The starting design is a 124-residue nanobody set against a bacterial cupin type-2 domain-containing protein, shown here as what may be a single domain.

Target sequence: MKFENLFAPANTPTTDEVFEKLLSTSHFTLERIISTGQATPPGEWYNQEQDEWVILLSGSAGLLFEAQDTIQVLRPGDYVHIPAHLRHRVEWTDSSQPPVWLALHYKKTSPDN

Starting nanobody: QVQLQESGGGLVQTGGSLRLSCKASGRTDIKILTAWSRQAPGKQREFVASILWIGDTTYYSGSVKGRFTVSRDNAKETVYLQMNDLKPEDSAVYYCAAIVIDEDDDDVTVTAYWGRGTQVTVSS

Predicted complex (target, then binder):
Amino acid sequence: MKFENLFAPANTPTTDEVFEKLLSTSHFTLERIISTGQATPPGEWYNQEQDEWVILLSGSAGLLFEAQDTIQVLRPGDYVHIPAHLRHRVEWTDSSQPPVWLALHYKKTSPDN
Amino acid sequence: QVQLQESGGGLVQTGGSLRLSCKASGRTDIKILTAWSRQAPGKQREFVASILWIGDTTYYSGSVKGRFTVSRDNAKETVYLQMNDLKPEDSAVYYCAAIVIDEDDDDVTVTAYWGRGTQVTVSS
Repeated sequence: MKFENLFAPANTPTTDEVFEKLLSTSHFTLERIISTGQATPPGEWYNQEQDEWVILLSGSAGLLFEAQDTIQVLRPGDYVHIPAHLRHRVEWTDSSQPPVWLALHYKKTSPDN
Repeated sequence: QVQLQESGGGLVQTGGSLRLSCKASGRTDIKILTAWSRQAPGKQREFVASILWIGDTTYYSGSVKGRFTVSRDNAKETVYLQMNDLKPEDSAVYYCAAIVIDEDDDDVTVTAYWGRGTQVTVSS
């Protein structure tokens, strides 16, 4: 068991997202997220205590932010900063090309810096 | 701060090869990834390839998979894009970008740095 693809193959179905912590310090956590077709359950929203910076590395997904009426489609290389307590949800993820995300969670100590 | 310098672009015939370099200079605390994108005239910028600095994992767009290879040399602070079997549709300005975590005692900042781009032209 030597080298494996760190991401699930695009054509291998999974029922759950796979989270892998790549680096953690006292100030932030960096993780990789592999998902297939998962969406935020109806009526639910993420509302996190920490800021999140996230980039899509593979696949595609749709994000919806509270107070927006348009789904934001992410493709590989697209990234976004999600401020703490900004409610958002994953409307869809591409099941044929499973999205791989890189997410950084951190607590911002200076709000405009 | 980080500066990125691309090199290796030029004119090449269909079926040829080029190797692009993206050299980072300046002080950085933690590099997360380096990515290559390209933009042809009148087209949207598109993802080409990326490499994570933790774990050496690479990703490719479908249009270049099997023809392009991204790699890095930590000692030279350089990421490479080896482009083989080039086609006219590969003609574009190629940009490298680096995502870096800058960490102060009290603050975490995620910053994207972009190079100026290097032109690749593939003739018929």

Numbering is sequential along each chain, not by an antibody scheme. All structures and binding effects described here are computed, not measured in a laboratory.

The nanobody lies on a largely hydrophobic face of the target's strands. In CDR1, Ile30, Ile32 and Leu33 meet target Leu23, Phe28, Leu30, Ile55 and Leu102. In CDR2, Leu52 and Tyr59 share target Leu57, while Ile54 reaches target Leu22 and Leu23. Framework Phe47 rests on target Pro76. CDR3 sets Ile99 and Val110 against target Trp53, and Ile101 and Val108 against target Phe28, with hydrogen bonds to target Thr25 and Thr109.

Each new design changes the best one so far, called the working design. Changes are always in the nanobody.

Q: What does Ile32Tyr/Glu103Arg do to the starting design?

A: It makes a much poorer predicted binder, with no reliable pose. Ile32 sat against target Leu30 and Leu102, and Glu103 hydrogen-bonded to target Thr25. A bulky tyrosine may not fit between the leucines, and arginine reverses a charge, but their effects cannot be separated.

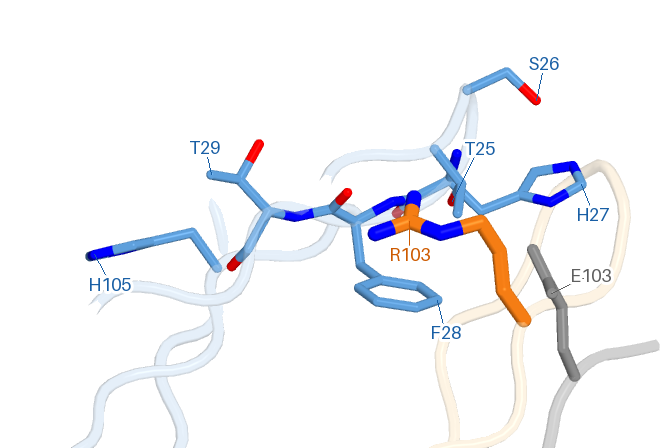
Glu103Arg, laid onto the earlier pose near target Thr25, His27 and Phe28, with the old side chain gray, the new one orange and target residues blue. Each close-up shows one of several predicted models, with close polar atoms joined by dashes; the description keeps to bonds found in a majority of the models.

Q: How does Leu33Glu/Ile54Lys/Val108Glu fare?

A: It is expected to reduce affinity sharply, and its placement is uncertain. The original side chains covered target Ile55, Leu22 and Leu23, and His27, Phe28 and Tyr106, respectively. Burying three charges on such mostly nonpolar surfaces would probably cost water contacts with little in return.

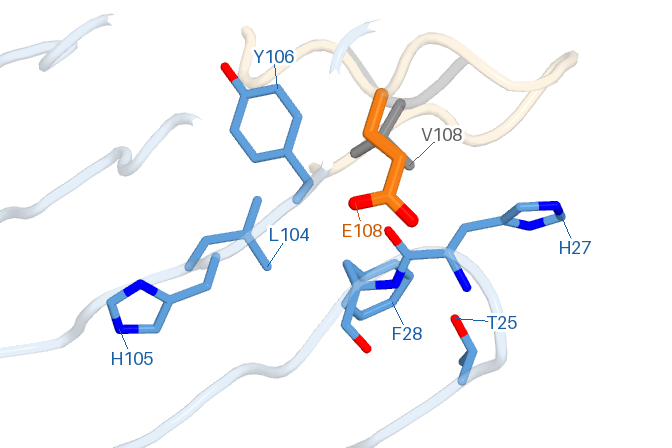
Val108Glu, laid onto the earlier pose beside target His27, Phe28 and Tyr106.

Q: What follows from Tyr59Ser/Val108Ile/Ala112Arg?

A: This is a far poorer predicted binder, without a dependable pose. Serine removes the ring that lay on target Leu57, Ser58 and Val100. Isoleucine adds bulk near target Phe28, and arginine puts a long, charged chain where alanine grazed target Tyr79. Any of these could be responsible.

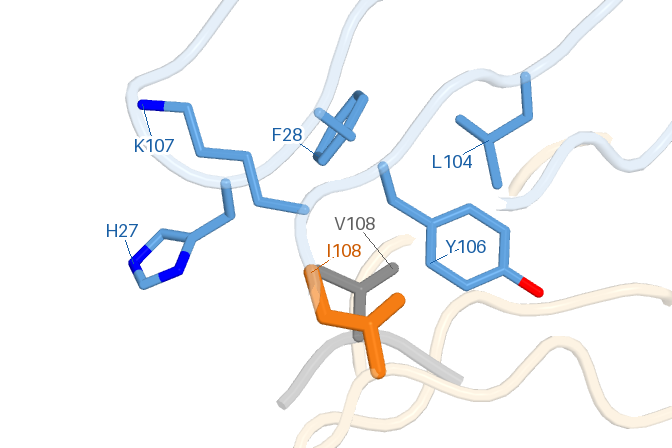
Val108Ile near target His27, Phe28 and Tyr106.

Q: What is the effect of Leu33Trp alone?

A: Affinity is expected to fall, and the model finds no convincing pose. Leu33 rested on target Ile55. Tryptophan is also hydrophobic, so its large, rigid ring is the likely difficulty. The starting design remains the working design.

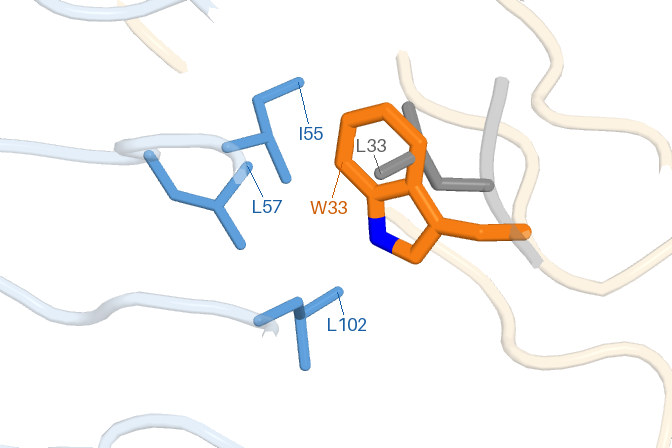
Leu33Trp beside target Ile55, Leu57 and Leu102.

Q: What happens with Gly55Asp in CDR2?

A: It is expected to enhance affinity, and joins the working design. Glycine made no lasting contact, whereas aspartate forms a salt bridge with target Arg32. That pairing apparently outweighs both the nearby negative charge of target Glu20 and the loss of the contact between nanobody Thr57 and target Phe7.

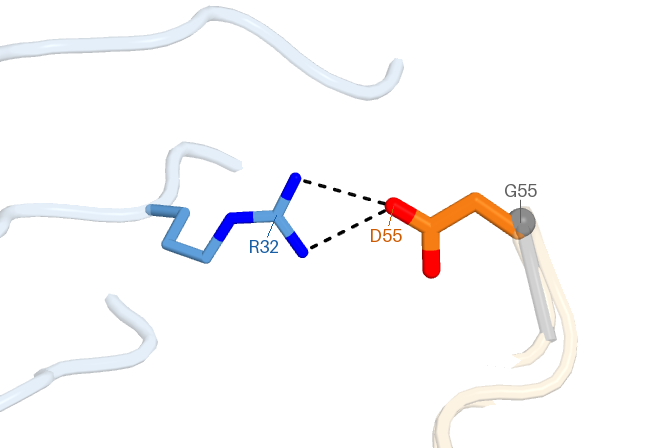
Gly55Asp with target Arg32.

Q: How does Leu52Ile/Ala112Val compare with this working design?

A: It is a better predicted binder, and both changes are kept. Val112 sits against target Tyr79, which alanine hardly reached. Ile52 holds target Leu57 but gives up target Leu102, and nanobody Leu33 now also meets target Leu57. Fuller coverage of the tyrosine is a plausible benefit, though neither change is tested alone.

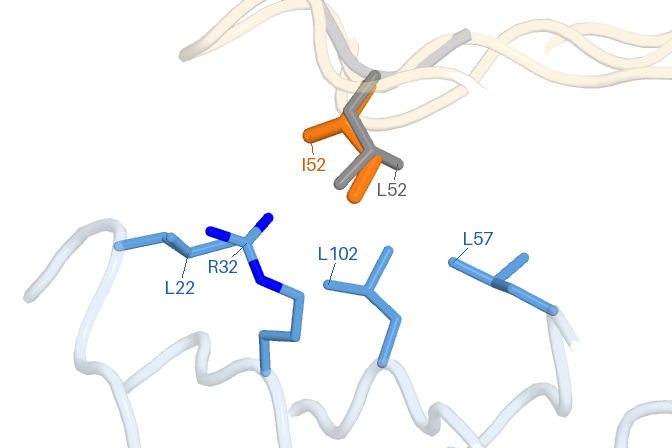
Leu52Ile among target Leu22, Arg32, Leu57 and Leu102.

Q: What comes of Ile54Tyr/Val112Lys?

A: A large reduction in affinity is expected. Tyr54 still touches target Leu22 and adds a hydrogen bond to its backbone, but loses target Leu23. Lys112 stays against target Tyr79, bringing a charge where valine had none. The larger side chains may suit these sites badly, although the contacts alone do not account for so steep a drop.

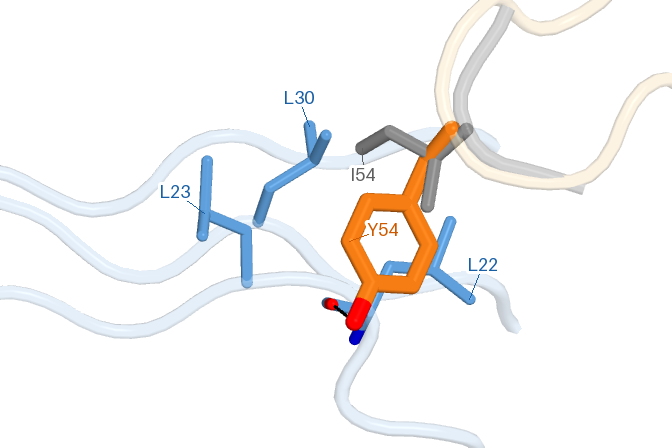
Ile54Tyr near target Leu22, Leu23 and Leu30.

Q: Where does Asp55Leu/Val110Leu/Val112Leu lead?

A: It gives a much poorer predicted binder that cannot be placed with confidence. Leucine cannot keep the salt bridge to target Arg32. The other two leucines lengthen side chains that already reached target Trp53 and Tyr79, so crowding may add to the loss.

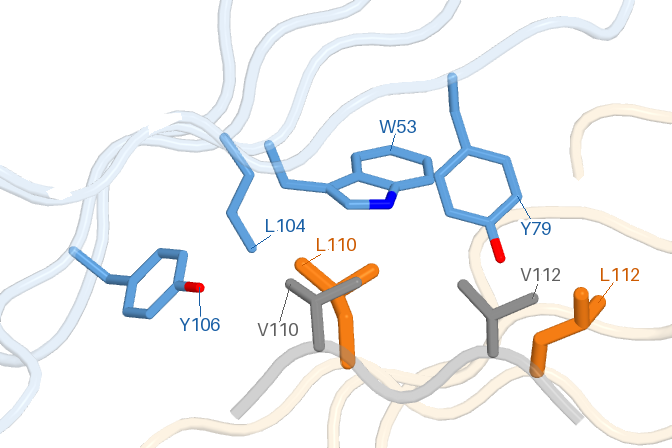
Val110Leu and Val112Leu near target Trp53, Tyr79, Leu104 and Tyr106.

Q: What does Ile32Val/Asp55Asn/Tyr59His do?

A: It is expected to reduce affinity greatly. Val32 keeps target Leu30 and adds target Leu102, and His59 retains the tyrosine's partners, target Leu57 and Val100. Asn55 trades the salt bridge with target Arg32 for a hydrogen bond to target Glu20. The missing charge is a reasonable suspect, given the earlier gain from aspartate, but a smaller, more polar ring at 59 may also matter.

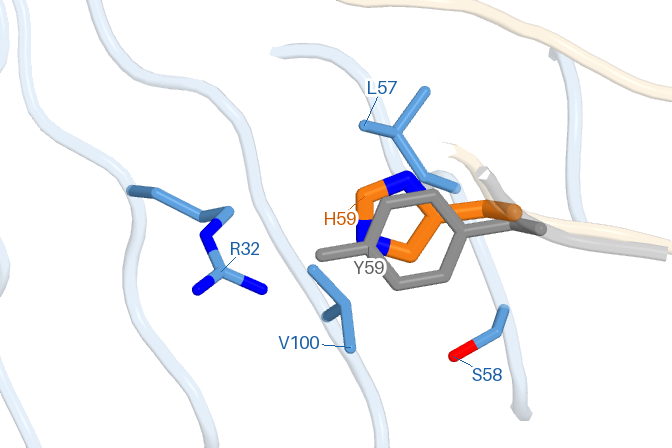
Tyr59His beside target Arg32, Leu57, Ser58 and Val100.

Q: How does Ile101Val/Glu103Tyr/Val108Thr in CDR3 turn out?

A: The result is a better predicted binder, and all three changes enter the working design. Val101 keeps target Phe28 and Leu104, while Tyr103 lies on target His27 where glutamate touched Phe28. Thr108, close to valine in shape, stays on target Tyr106 and hydrogen-bonds to the backbone of target His27, though it leaves Phe28. Elsewhere, nanobody Ile32 gains target Leu104, and nanobody Leu33 and Ile52 gain target Leu102. The interface seems to settle more snugly, with the credit unassigned.

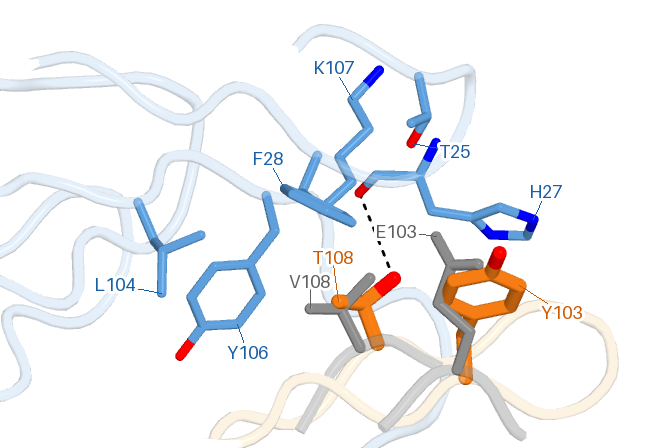
Val108Thr and Glu103Tyr around target His27, Phe28 and Tyr106.

Q: What is the outcome of Ile30Arg/Ile99Val?

A: Predicted affinity is about the same, so neither change is adopted. Arg30 loses the isoleucine's contact with target Phe28, while Val99 remains on target Trp53. Position 30 may contribute little, perhaps because nanobody Val101 also covers that phenylalanine.

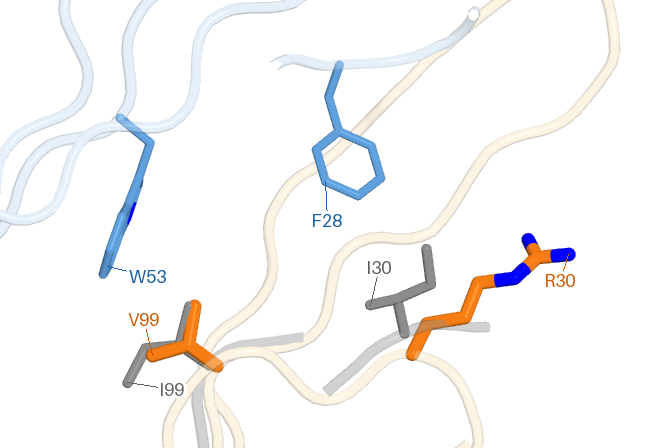
Ile99Val and Ile30Arg with target Trp53 and Phe28.

Q: How does Ile30Met/Ser50Ile/Thr57Gly compare?

A: It is a comparable predicted binder and is not kept. Met30 adds target Leu23 to its contact with Phe28, and Ile50 covers target Leu57, which serine only brushed. However, Gly57 loses threonine's hydrogen bond to target Arg32, nanobody Leu33 and Ile52 both leave target Leu57, and Leu33 also leaves target Leu102. Gains and losses appear to cancel.

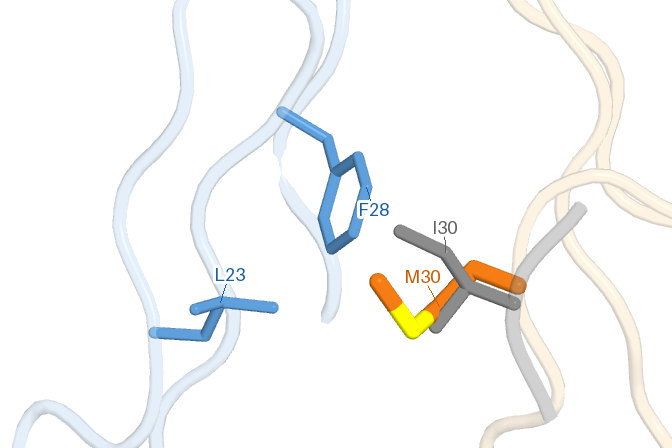
Ile30Met beside target Leu23 and Phe28.

Q: What does Asp107Trp do by itself?

A: It is expected to reduce affinity. Aspartate hydrogen-bonded to target Ser110 and the backbone of target Thr109. Tryptophan instead lies across those residues and target Pro111, and nanobody Ile32 loses target Leu104. The new loop contacts seem not to make up for what is lost.

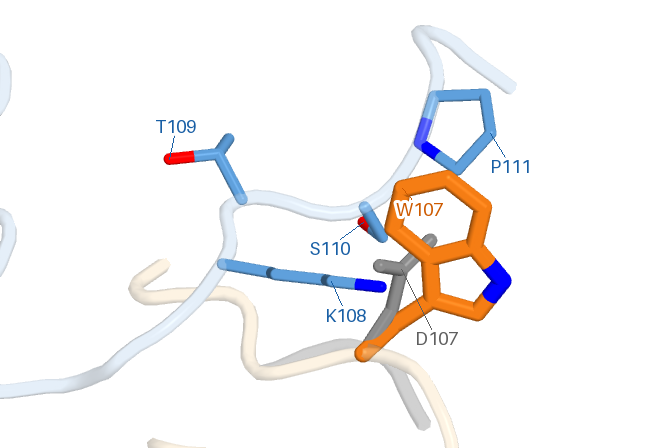
Asp107Trp beside target Thr109, Ser110 and Pro111.

Q: What results from Thr57Asn/Tyr59Gly/Tyr103Lys?

A: The nanobody becomes a far poorer predicted binder and adopts a different pose. Positions 57 and 59 leave target Arg32, Leu57 and Val100 and now hydrogen-bond to target His27. Position 103 moves from that histidine to the fringe of target Gly77. Removing two aromatic contacts plausibly unseats the original arrangement.

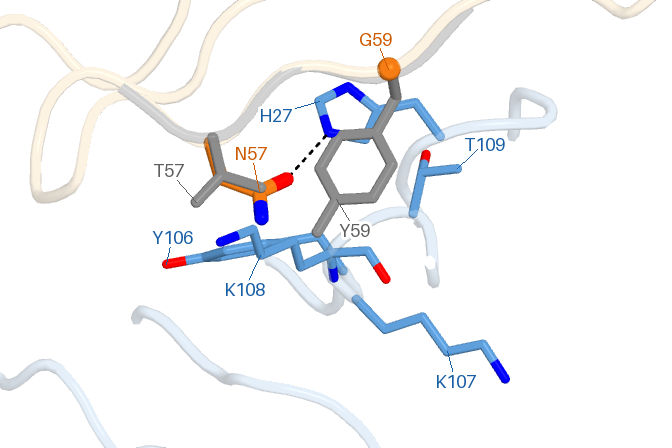
Thr57Asn and Tyr59Gly near target His27, Tyr106 and Lys108, with the old binder laid onto the new pose.

Q: What is the effect of Ile54Val/Val110Ile?

A: Little change in affinity is expected, and the working design stands. Val54 still meets target Leu22, and Ile110 keeps target Trp53, Leu104 and Tyr106. Both swaps preserve a nonpolar side chain branched near the backbone, which seems sufficient at these sites.

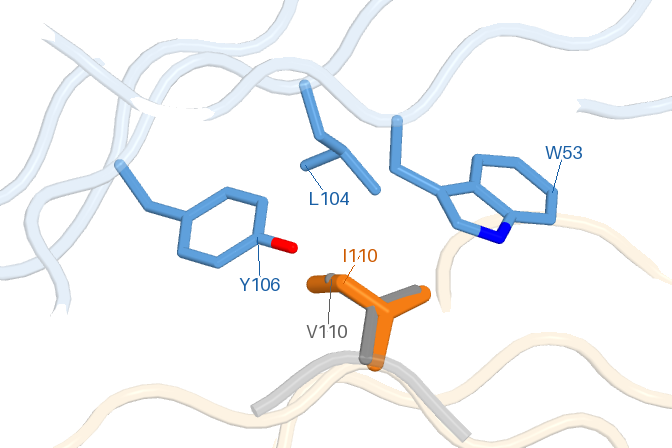
Val110Ile against target Trp53, Leu104 and Tyr106.

Q: How does Leu33Met/Ile54Val fare?

A: It is neither a better nor a poorer predicted binder, and is set aside. Met33 matches leucine's contacts with target Ile55, Leu57 and Leu102, and Val54 keeps target Leu22, although nanobody Ile52 loses target Leu57. Flexible methionine can presumably adapt to a space that rigid tryptophan could not.

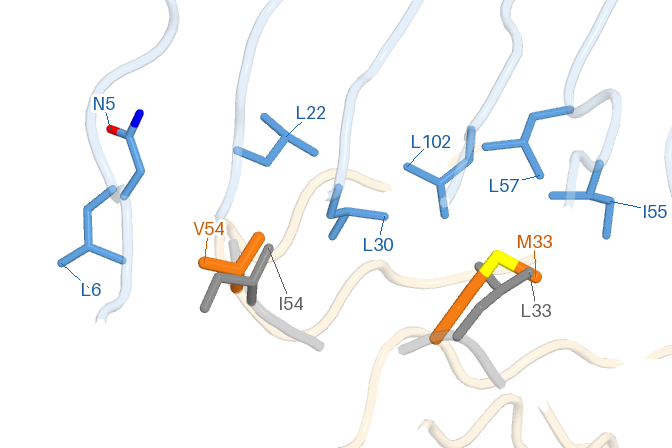
Leu33Met and Ile54Val near target Leu22, Ile55, Leu57 and Leu102.

Q: What happens with Ile99Val alone?

A: Expected affinity holds roughly steady, and the change is not retained. Valine meets target Trp53 as isoleucine does, so the extra carbon appears dispensable. This also suggests that Ile30Arg was close to neutral in their earlier pairing.

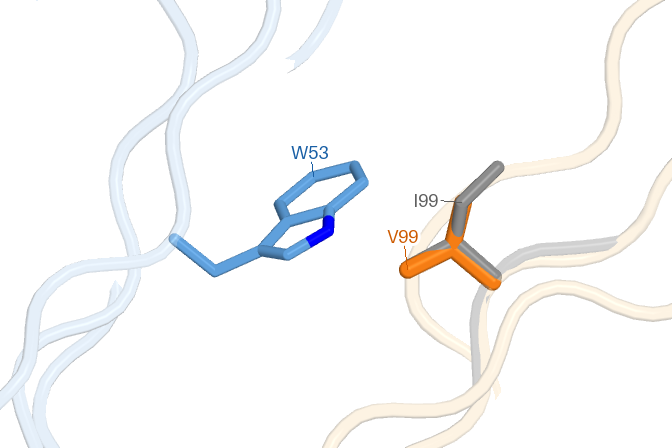
Ile99Val against target Trp53.

Q: What follows from Asp107Tyr?

A: It is a similar predicted binder, leaving the working design unchanged. Tyrosine gives up aspartate's hydrogen bonds and rests on target Thr109 and Pro111. Those bonds are therefore probably replaceable. Tryptophan's penalty may reflect its greater bulk or the accompanying loss of contact with target Leu104, which is not seen here.

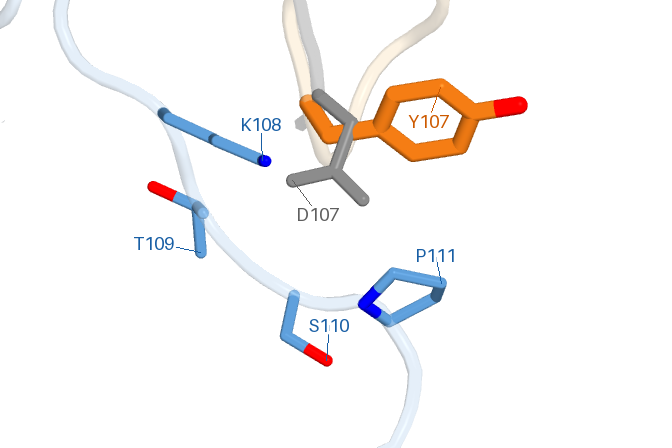
Asp107Tyr beside target Thr109, Ser110 and Pro111.

The best design overall carries Leu52Ile/Gly55Asp/Ile101Val/Glu103Tyr/Val108Thr/Ala112Val. It is a far better predicted binder than the start, and its interface is modelled with confidence.

Final nanobody: QVQLQESGGGLVQTGGSLRLSCKASGRTDIKILTAWSRQAPGKQREFVASIIWIDDTTYYSGSVKGRFTVSRDNAKETVYLQMNDLKPEDSAVYYCAAIVVDYDDDDTTVTVYWGRGTQVTVSS

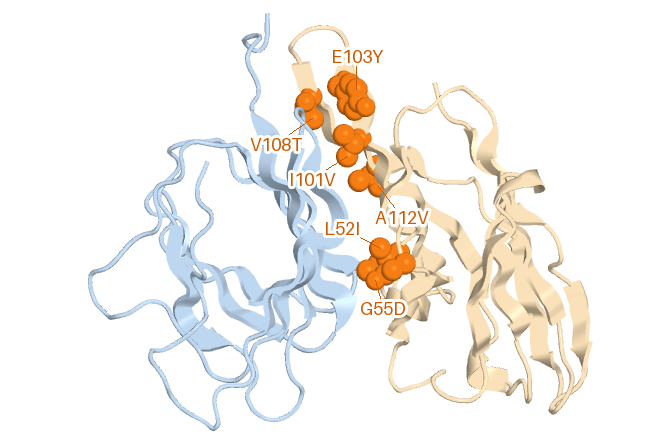
The whole final complex, with the target pale blue, the nanobody pale orange and side chains that differ from the start as orange spheres.

The predictions favor medium-sized nonpolar side chains over the target's strands. Nanobody positions 32, 33, 52 and 54 cover target Leu22, Leu30, Ile55, Leu57, Leu102 and Leu104, while valine or isoleucine at 99, 101 and 110, with valine at 112, covers target Phe28, Trp53, Tyr79 and Tyr106. Tyr59 is worth keeping over target Leu57 and Val100, since every design that replaces it does badly, albeit with other changes.

Around this core, the predictions favor aspartate at 55 to pair with target Arg32, the only gain traced to a single change. They also favor Thr108, bonded to the backbone of target His27, as part of a set with Val101 and Tyr103. Position 30 is permissive, and 107 accepts aspartate or tyrosine. Avoid tryptophan at 33 or 107. On the less direct evidence of combined changes, also avoid losing the negative charge at 55, placing large rings at 32 or 54, and putting charges at 33, 54, 108 or 112.